Interviewer: The target is a bacterial KTSC domain-containing protein, and the binder is an antibody Fv.

Target sequence: MTNWTESPESSNITRFGYDEASQVLFVEFKNGSVYQYFDVPSTLFEQMKAAPSKGGFLAQNIKGTYRYART

Starting design: VH: QVELVQSGAEVKKPGESLKISCKGSGYNFDVGILGWVRQAPGKGLEWMGIIYPYSGDTRYSPSFQGQVTISADKSISTAYLQWSSLKASDTAMYYCATNKLPGLAFDYWGQGTLVTVSS VL: DIALTQPASVSGSPGQSITISCTGTSSDVGAGFEVSWYQQHPGKAPKLMIYDVDIRASGVSNRFSGSKSGNTASLTISGLQAEDEADYYCSSFDRSLKVSVFGGGTKLTVL

Folding the sequences together gives this model.
């Protein structure tokens, strides 16, 4: 089971989680959609948890670098 | 609610510099990725590049690398496209567009800035 | 000079269905789900119609649908109407260049 981190301050992300075994970052957006980002290193997930803007971090470090699919 | 408002049309001569702007409102500028798209008269759309307002980092299409500069001032939610020395071939409509989707599709577009470069 | 390949023009009669193709490579269209379609009427900014291959943008009619097979994406417009007459552009993220590219555009004429 993915351990979810709530993101109540984010304007576009409800929560996100990470499956270390598969290296998949899960992101639930405010509209309820859930996306998977593949091959994301666990260190990047840890950085996201510490980031002051989860939406900004996603935009900068994940989008356009990692393949994704919708769930 | 999301709106991108671009600066007005420009008429310039070859060799002149230019900086055009795109001001965003109705969303958190830091979470959007902002891009610039060129359309020469009667031609198709060309993806120029994007800026990540969160960090100020940019990515350019190979065709535009070194030809233009994309920048942003997030304190006023504004992105810029600038040339140090315009050429007649820079005559085009320039659109800014934002990305708030999981991928890099542009979901909101500015009205365009027409740049005319002629002697 | 990098562009995805689209037919220069397509045409159809009101009520018919048409399909516009967008062919790229294994590094862009073939690499994932980062394909989108834009509609542009003369003198207007482009409008996002389809993203992530087959997801309609907000407010877009279900007459518009998208699909992909291998290195080729397709936009299908069913029940053609006069207002569908416009230019259509595909776009895809290119994983090797880490940027997006547009197709050359297709002019749709409704006869």
């Amino acid at each position: 089971m993915t351990n979810w981190t709530e993101s109540p301050e984010s304007s576009n992300i409800t929560r996100f989680g990470y499956d270390e075994a598969s290296q998949v970052l899960f992101v639930e957006f405010k509209n309820g959609s859930v996306y998977q980002y593949f091959d994301v290193p666990s260190t990047l997930f840890e950085q996201m948890k510490a980031a002051p803007s989860k939406g900004g971090f996603l935009a900068q470090n994940i989008k356009g670098t990692y393949r994704y699919a919708r769930t | 609610q999301v709106e991108l408002v671009q600066s007005g049309a420009e008429v310039k001569k070859p060799g002149e510099s230019l900086k055009i702007s795109c001001k965003g409102s109705g969303y958190n500028f830091d979470v959007g990725i902002l891009g610039w798209v060129r359309q020469a008269p009667g031609k198709g759309l060309e993806w120029m590049g994007i800026i990540y307002p969160y960090s100020g980092d940019t990515r350019y299409s190979p065709s535009f690398q070194g030809q233009v500069t994309i920048s942003a001032d997030k304190s006023i939610s504004t992105a810029y496209l600038q040339w140090s020395s315009l050429k007649a071939s820079d005559t085009a409509m320039y659109y800014c567009a934002t990305n708030k989707l999981p991928g890099l599709a542009f979901d909101y577009w500015g009205q365009g800035t027409l740049v005319t470069v002629s002697s | 000079d990098i562009a995805l390949t689209q037919p220069a023009s397509v045409s159809g009669s009101p009520g018919q269905s048409i399909t516009i193709s967008c062919t790229g490579t294994s590094s862009d269209v073939g690499a994932g789900f980062e394909v989108s379609w834009y509609q542009q009427h003369p003198g207007k900014a482009p409008k996002l119609m389809i993203y992530d291959v087959d997801i309609r943008a907000s407010g877009v009619s279900n007459r518009f649908s998208g699909s992909k097979s291998g290195n080729t994406a397709s936009l299908t417009i069913s029940g053609l109407q006069a207002e569908d007459e416009a230019d259509y552009y595909c776009s895809s993220f290119d994983r090797s260049l880490k940027v997006s590219v547009f197709g050359g555009g297709t002019k749709l004429t409704v006869l």

How does this design sit on the target?

Designer: All structures and outcomes here are predicted, and none is measured. HC and LC mark the binder's heavy and light chains, each numbered sequentially rather than by an antibody scheme.

HC V31, I33, Y52 and Y54 gather around the target helix that includes G55 to Q60, with HC S55 and D57 hydrogen bonding to Q60. CDR-H3 bonds to target K63 and reaches the strand residues F29 and Y35. The light chain covers target Y68, R70 and the loop around G64.

Interviewer: What does LC I55→L do?

Designer: Predicted binding is about the same. Either isomer rests against target R70 from CDR-L2, offering a similar hydrocarbon surface. The parent, meaning the best design so far, remains the starting one.

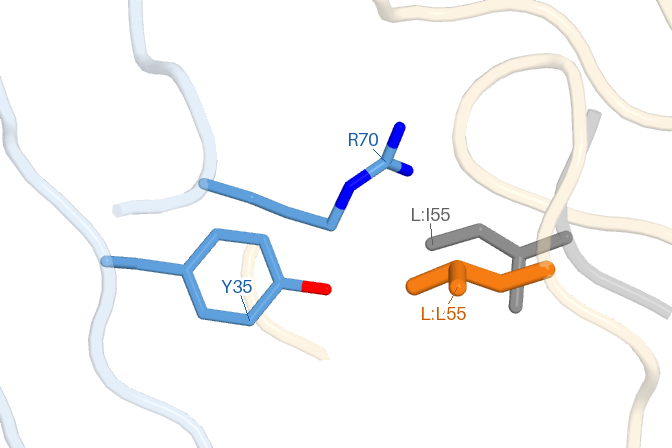
LC I55→L with target Y35 and R70, showing the old side chain in gray, the new one in orange and target residues in blue. Throughout, dashed lines are the polar contacts of just the one model drawn; the text counts only contacts that most of the models share.

Interviewer: And LC F33→Y, in CDR-L1?

Designer: The predicted effect is neutral. Phenylalanine only grazes target Y68 and R70, and tyrosine grazes just Y68. The added hydroxyl finds no steady partner, and the parent stays.

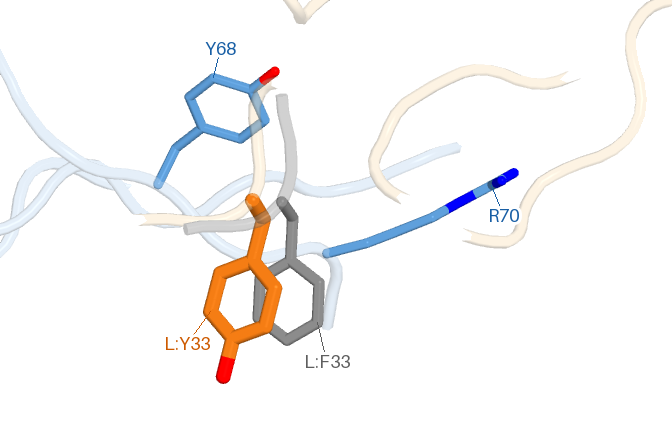
LC F33→Y beside target Y68 and R70.

Interviewer: What about HC P102→W, in CDR-H3?

Designer: That swap is predicted to impair binding, so it is dropped. Proline fits against target F29 and Y35 while its backbone hydrogen bonds to Y37. The variant cannot be placed reliably, so I can only infer that tryptophan is too bulky or that the loop needs proline's rigidity.

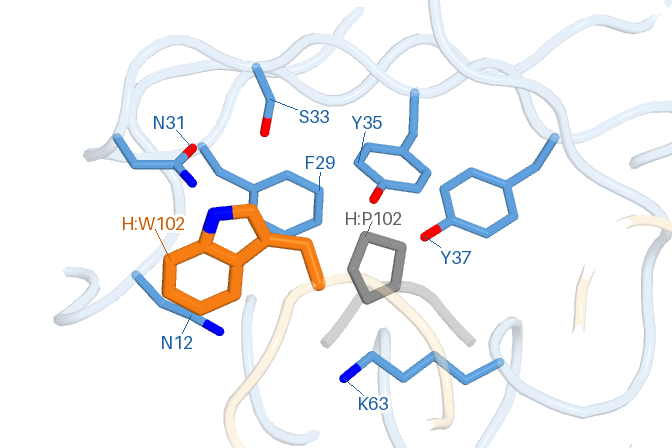
HC P102→W amid target residues including F29, Y35 and Y37.

Interviewer: How does LC D54→N fare?

Designer: The calculation has no real preference, and aspartate stays. Removing this CDR-L2 charge loses the salt bridge to target R70, while LC R95 gains a hydrogen bond to the backbone of target T65. These may offset each other, or the bridge may contribute little.

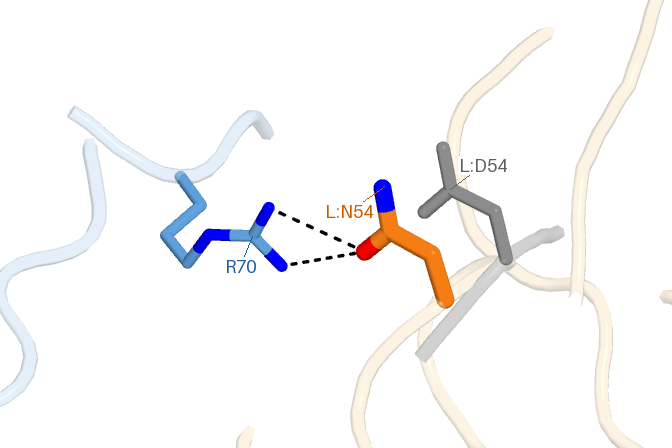
LC D54→N with target R70.

Interviewer: What happens with HC D57→Y, in CDR-H2?

Designer: Predicted binding holds level, leaving the parent in place. Aspartate hydrogen bonds to target Q60, which tyrosine merely brushes. New contacts elsewhere, HC L104 with target K63 and LC D52 with target Y35, may compensate.

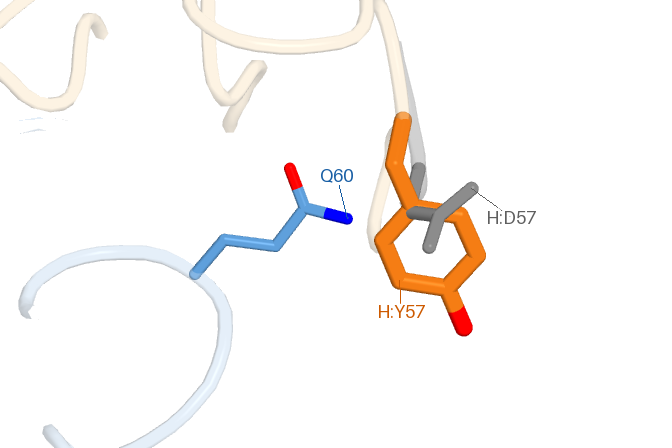
HC D57→Y beside target Q60.

Interviewer: And HC P102→F?

Designer: It is disfavored by the calculation, so proline remains. No trustworthy pose shows what replaces the fit against target F29 and Y35. Phenylalanine and tryptophan both add bulk and release proline's backbone constraint, and either change could be responsible.

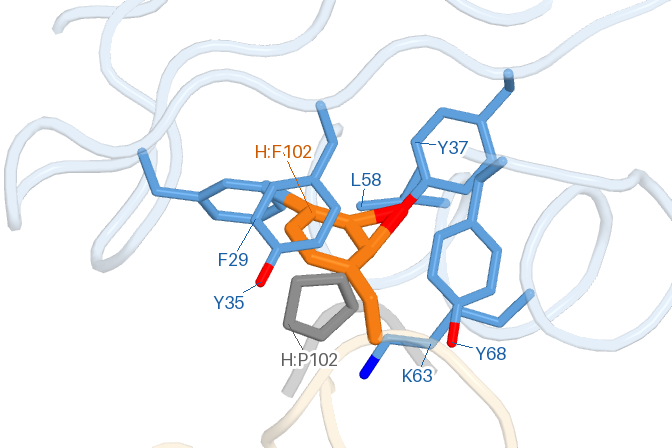
HC P102→F among target residues including F29, Y35, Y37 and L58.

Interviewer: What does HC Y52→F change?

Designer: The predicted effect is negligible, and tyrosine is retained. Either CDR-H2 ring lies against target A59 and Q60, suggesting that the hydroxyl is dispensable. HC Y54 gains contact with target P52, and HC G103 and L104 with target K63, without a net benefit.

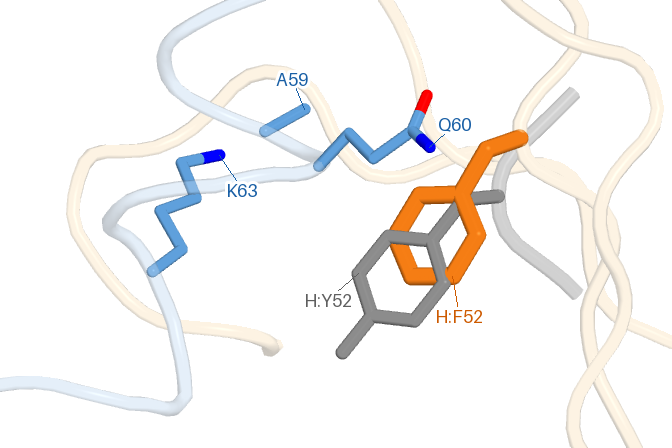
HC Y52→F with target A59, Q60 and K63.

Interviewer: How about HC V31→D, in CDR-H1?

Designer: Predicted binding is far stronger, and this variant becomes the parent. Valine simply rests against target N12 and G55. Aspartate hydrogen bonds to the side chains of target S10 and S53 and the backbones of S11 and G55, while its own backbone bonds to N12 and G56.

Serine hydroxyls and backbone amides near the start of a helix suit a carboxylate, which probably explains the gain, since valine's side chain cannot accept their hydrogen bonds. HC N28 and K100 also gain bonds to target S11, and HC D30 to target S53, although HC P102 loses its bond to target Y37.

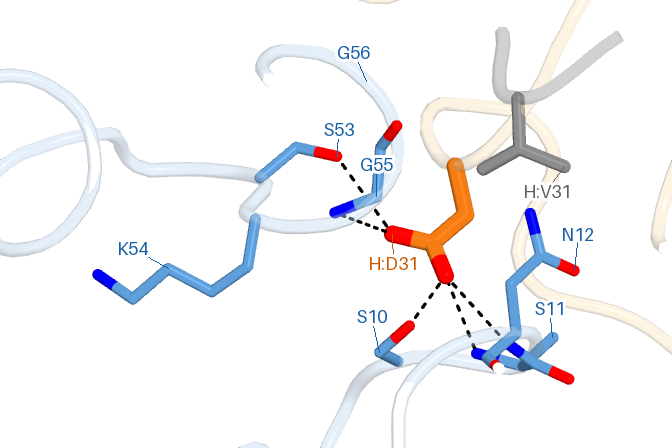
HC V31→D with target S10 to N12 and S53 to G56.

Interviewer: What comes of HC N28→H, in the same loop?

Designer: Predicted binding is essentially unchanged, so asparagine stays. Both residues bond to the backbone of target E9 and use their own backbone to reach S11. Histidine's extra contact with S11 seems to add little.

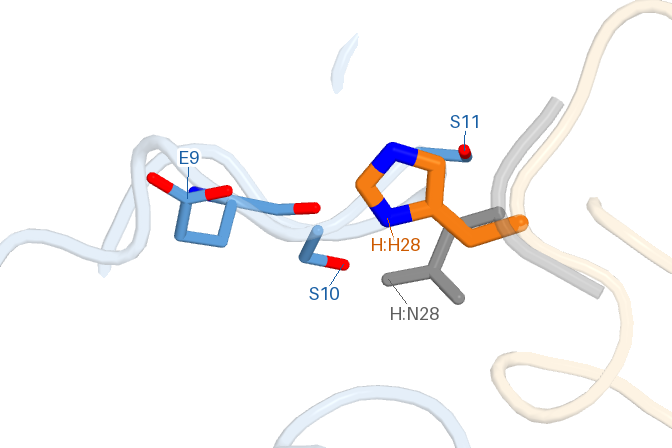
HC N28→H beside target E9, S10 and S11.

Interviewer: And LC E34→D?

Designer: The calculation treats it much like the parent, which stands. Glutamate in CDR-L1 leans on target Y68, and the shorter aspartate scarcely reaches it, so that contact appears minor.

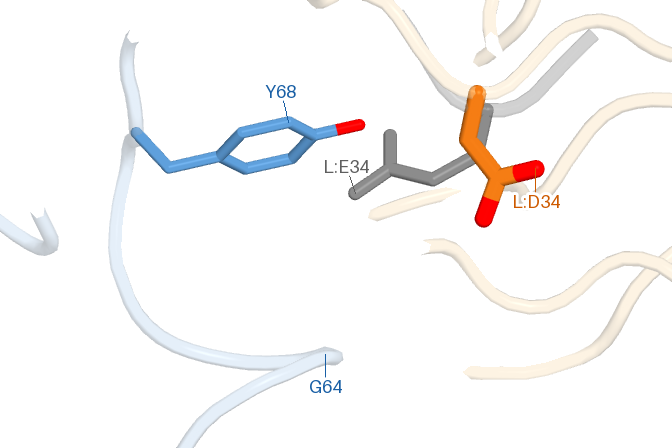
LC E34→D with target G64 and Y68.

Interviewer: What does LC I55→L do in the current parent?

Designer: It is predicted to improve binding and is carried forward. Leucine lies against target R70 as isoleucine does, but neighboring LC D52 now forms a salt bridge with that arginine. Contacts of HC I33 with target A59 and LC E34 with target Y68 drop away.

The different branching may help R70 settle beside the aspartate. Because the same swap is neutral in the starting design, the benefit seems to depend on how the binder sits with HC D31.

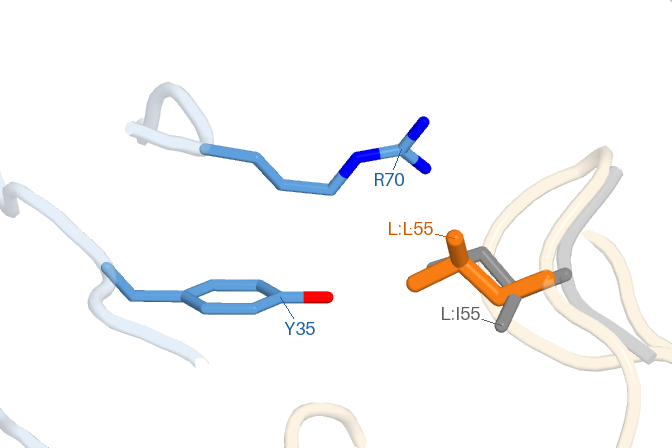
LC I55→L beside target Y35 and R70.

Interviewer: How does LC F93→W fare, in CDR-L3?

Designer: Its predicted effect is neutral, and it is not kept. Tryptophan preserves the contact with target G64 and adds a hydrogen bond to its backbone. However, the salt bridge from LC D52 to target R70 disappears, perhaps cancelling the gain.

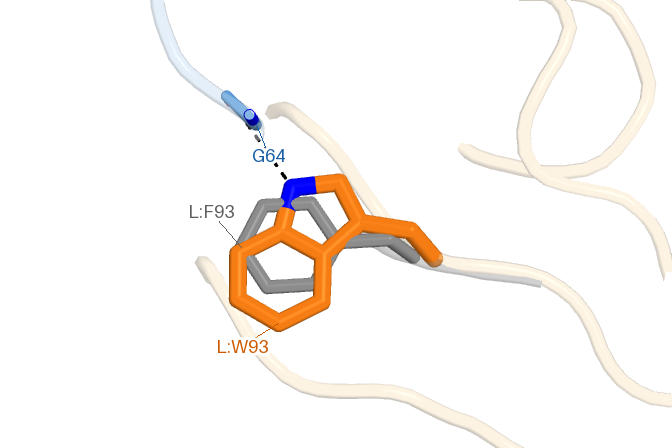
LC F93→W with target G64.

Interviewer: And LC R95→M, in that loop too?

Designer: Predicted binding hardly moves, so arginine stays. In this parent it only skims target G64, T65 and R67, and methionine skims G64. LC F33 gains contact with target Y66, while HC N28 loses its bond to target E9. Removing a positive charge near target R67 brings no evident advantage.

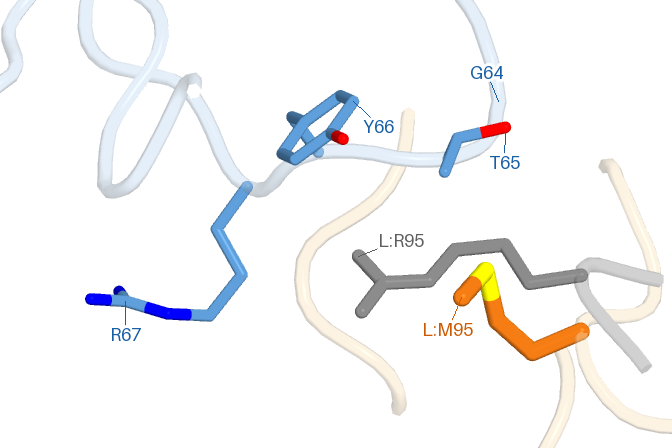
LC R95→M alongside target G64 to R67.

Interviewer: What about HC K100→L, in CDR-H3?

Designer: This swap is favored by the calculation and joins the parent. Lysine has only glancing contact with target S11 and N12. Leucine settles against N12 and hydrogen bonds to it through its backbone, perhaps because an uncharged side chain is easier to bury there.

HC I33 regains target A59. HC D31 also shifts toward target S11, gaining a bond to its side chain and giving up those to S10, G55 and G56, so the benefit may involve more than the local fit.

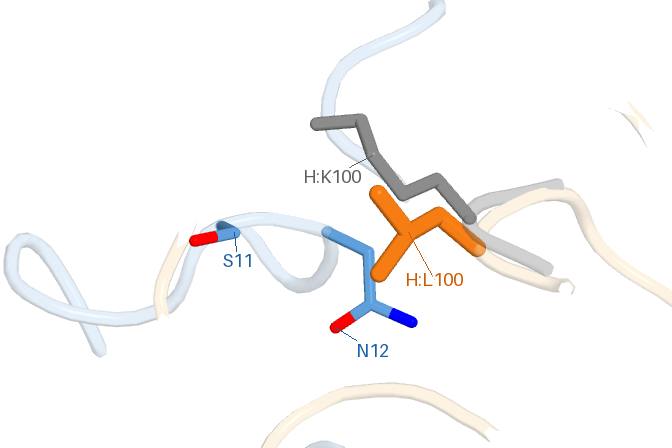
HC K100→L with target S11 and N12.

Interviewer: What happens with LC R95→Y?

Designer: The calculation favors neither residue, and the parent is unchanged. Arginine here bonds to the backbone of target T65 but sits near the like-charged R67. Tyrosine instead lies against G64 and R67, apparently an even trade.

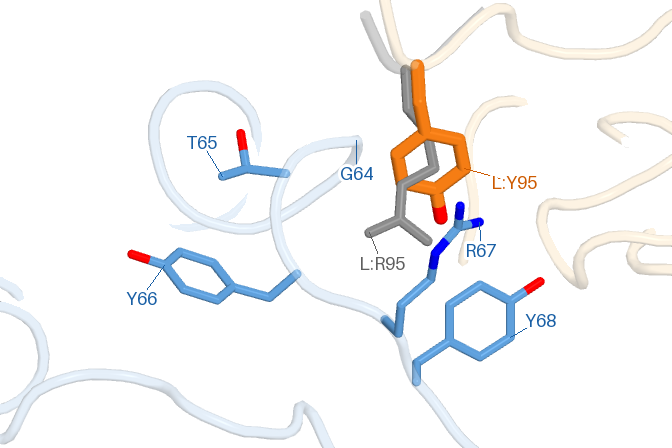
LC R95→Y alongside target G64 to Y68.

Interviewer: And HC N99→G, in CDR-H3?

Designer: Predicted binding is weaker, so asparagine is retained. Its side chain hydrogen bonds to target K63, whereas glycine makes no lasting contact. Packing also lapses for HC I33 on target A59, HC D57 on target Q60 and LC D52 on target Y35. Glycine may both remove an anchor and loosen the loop.

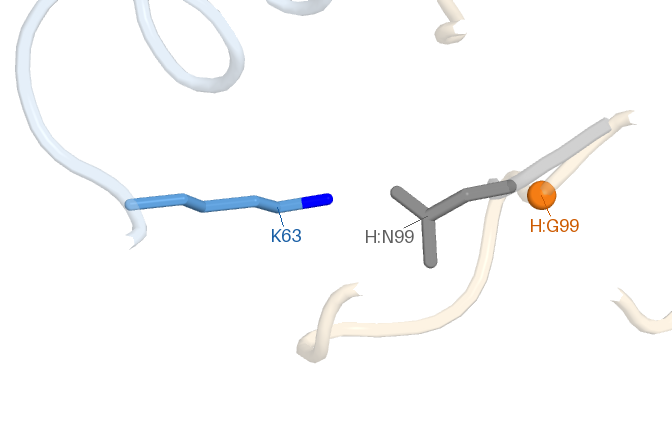
HC N99→G with target K63.

Interviewer: What does LC G32→W do?

Designer: There is no appreciable predicted effect, and glycine stays. Neither residue steadily engages the target from this CDR-L1 position, so the large ring seems to have nothing to cover.

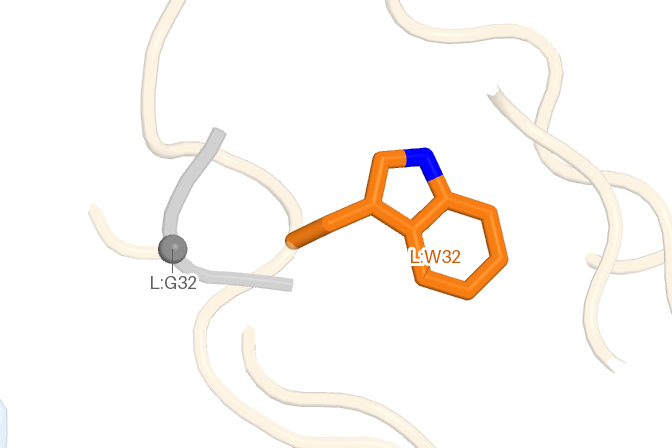
LC G32→W, with the old binder laid onto the new pose and no target residue close enough to draw.

Interviewer: Which design comes out best overall?

Designer: The one carrying HC V31→D, HC K100→L and LC I55→L. Its predicted binding is far stronger than the starting design's, and its interface is modelled with confidence.

Final design: VH: QVELVQSGAEVKKPGESLKISCKGSGYNFDDGILGWVRQAPGKGLEWMGIIYPYSGDTRYSPSFQGQVTISADKSISTAYLQWSSLKASDTAMYYCATNLLPGLAFDYWGQGTLVTVSS VL: DIALTQPASVSGSPGQSITISCTGTSSDVGAGFEVSWYQQHPGKAPKLMIYDVDLRASGVSNRFSGSKSGNTASLTISGLQAEDEADYYCSSFDRSLKVSVFGGGTKLTVL

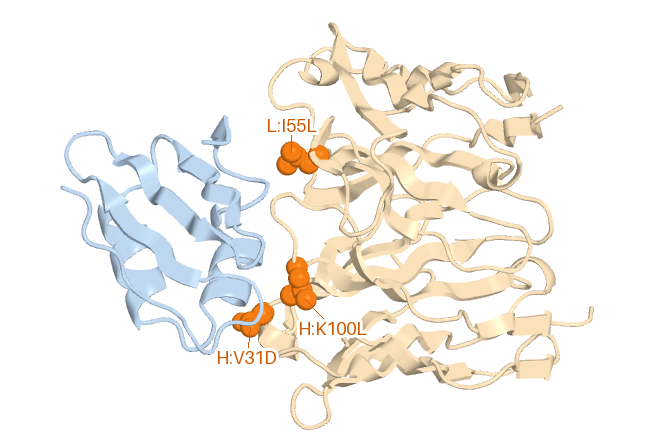
The whole final complex, with the target in pale blue, the binder in pale orange and side chains that differ from the start as orange spheres.

Interviewer: So what does this target want from a binder?

Designer: Above all, the predictions favor aspartate at HC 31, accepting hydrogen bonds around target S11 and S53. In CDR-H3 they favor asparagine at HC 99 for target K63, leucine over lysine at HC 100 beside target N12, and compact proline at HC 102 against target F29 and Y35. With HC D31 present, they prefer leucine at LC 55, where target R70 meets the acidic residues of CDR-L2.

The modelled interface also sets aromatic rings at HC 52 and 54 against the target helix, though HC 54 is never varied. Larger rings at LC 32 and 93, or charge removal at LC 54 and 95, bring no predicted gain. The swaps to avoid, by these predictions, are bulky aromatics at HC 102 and glycine at HC 99.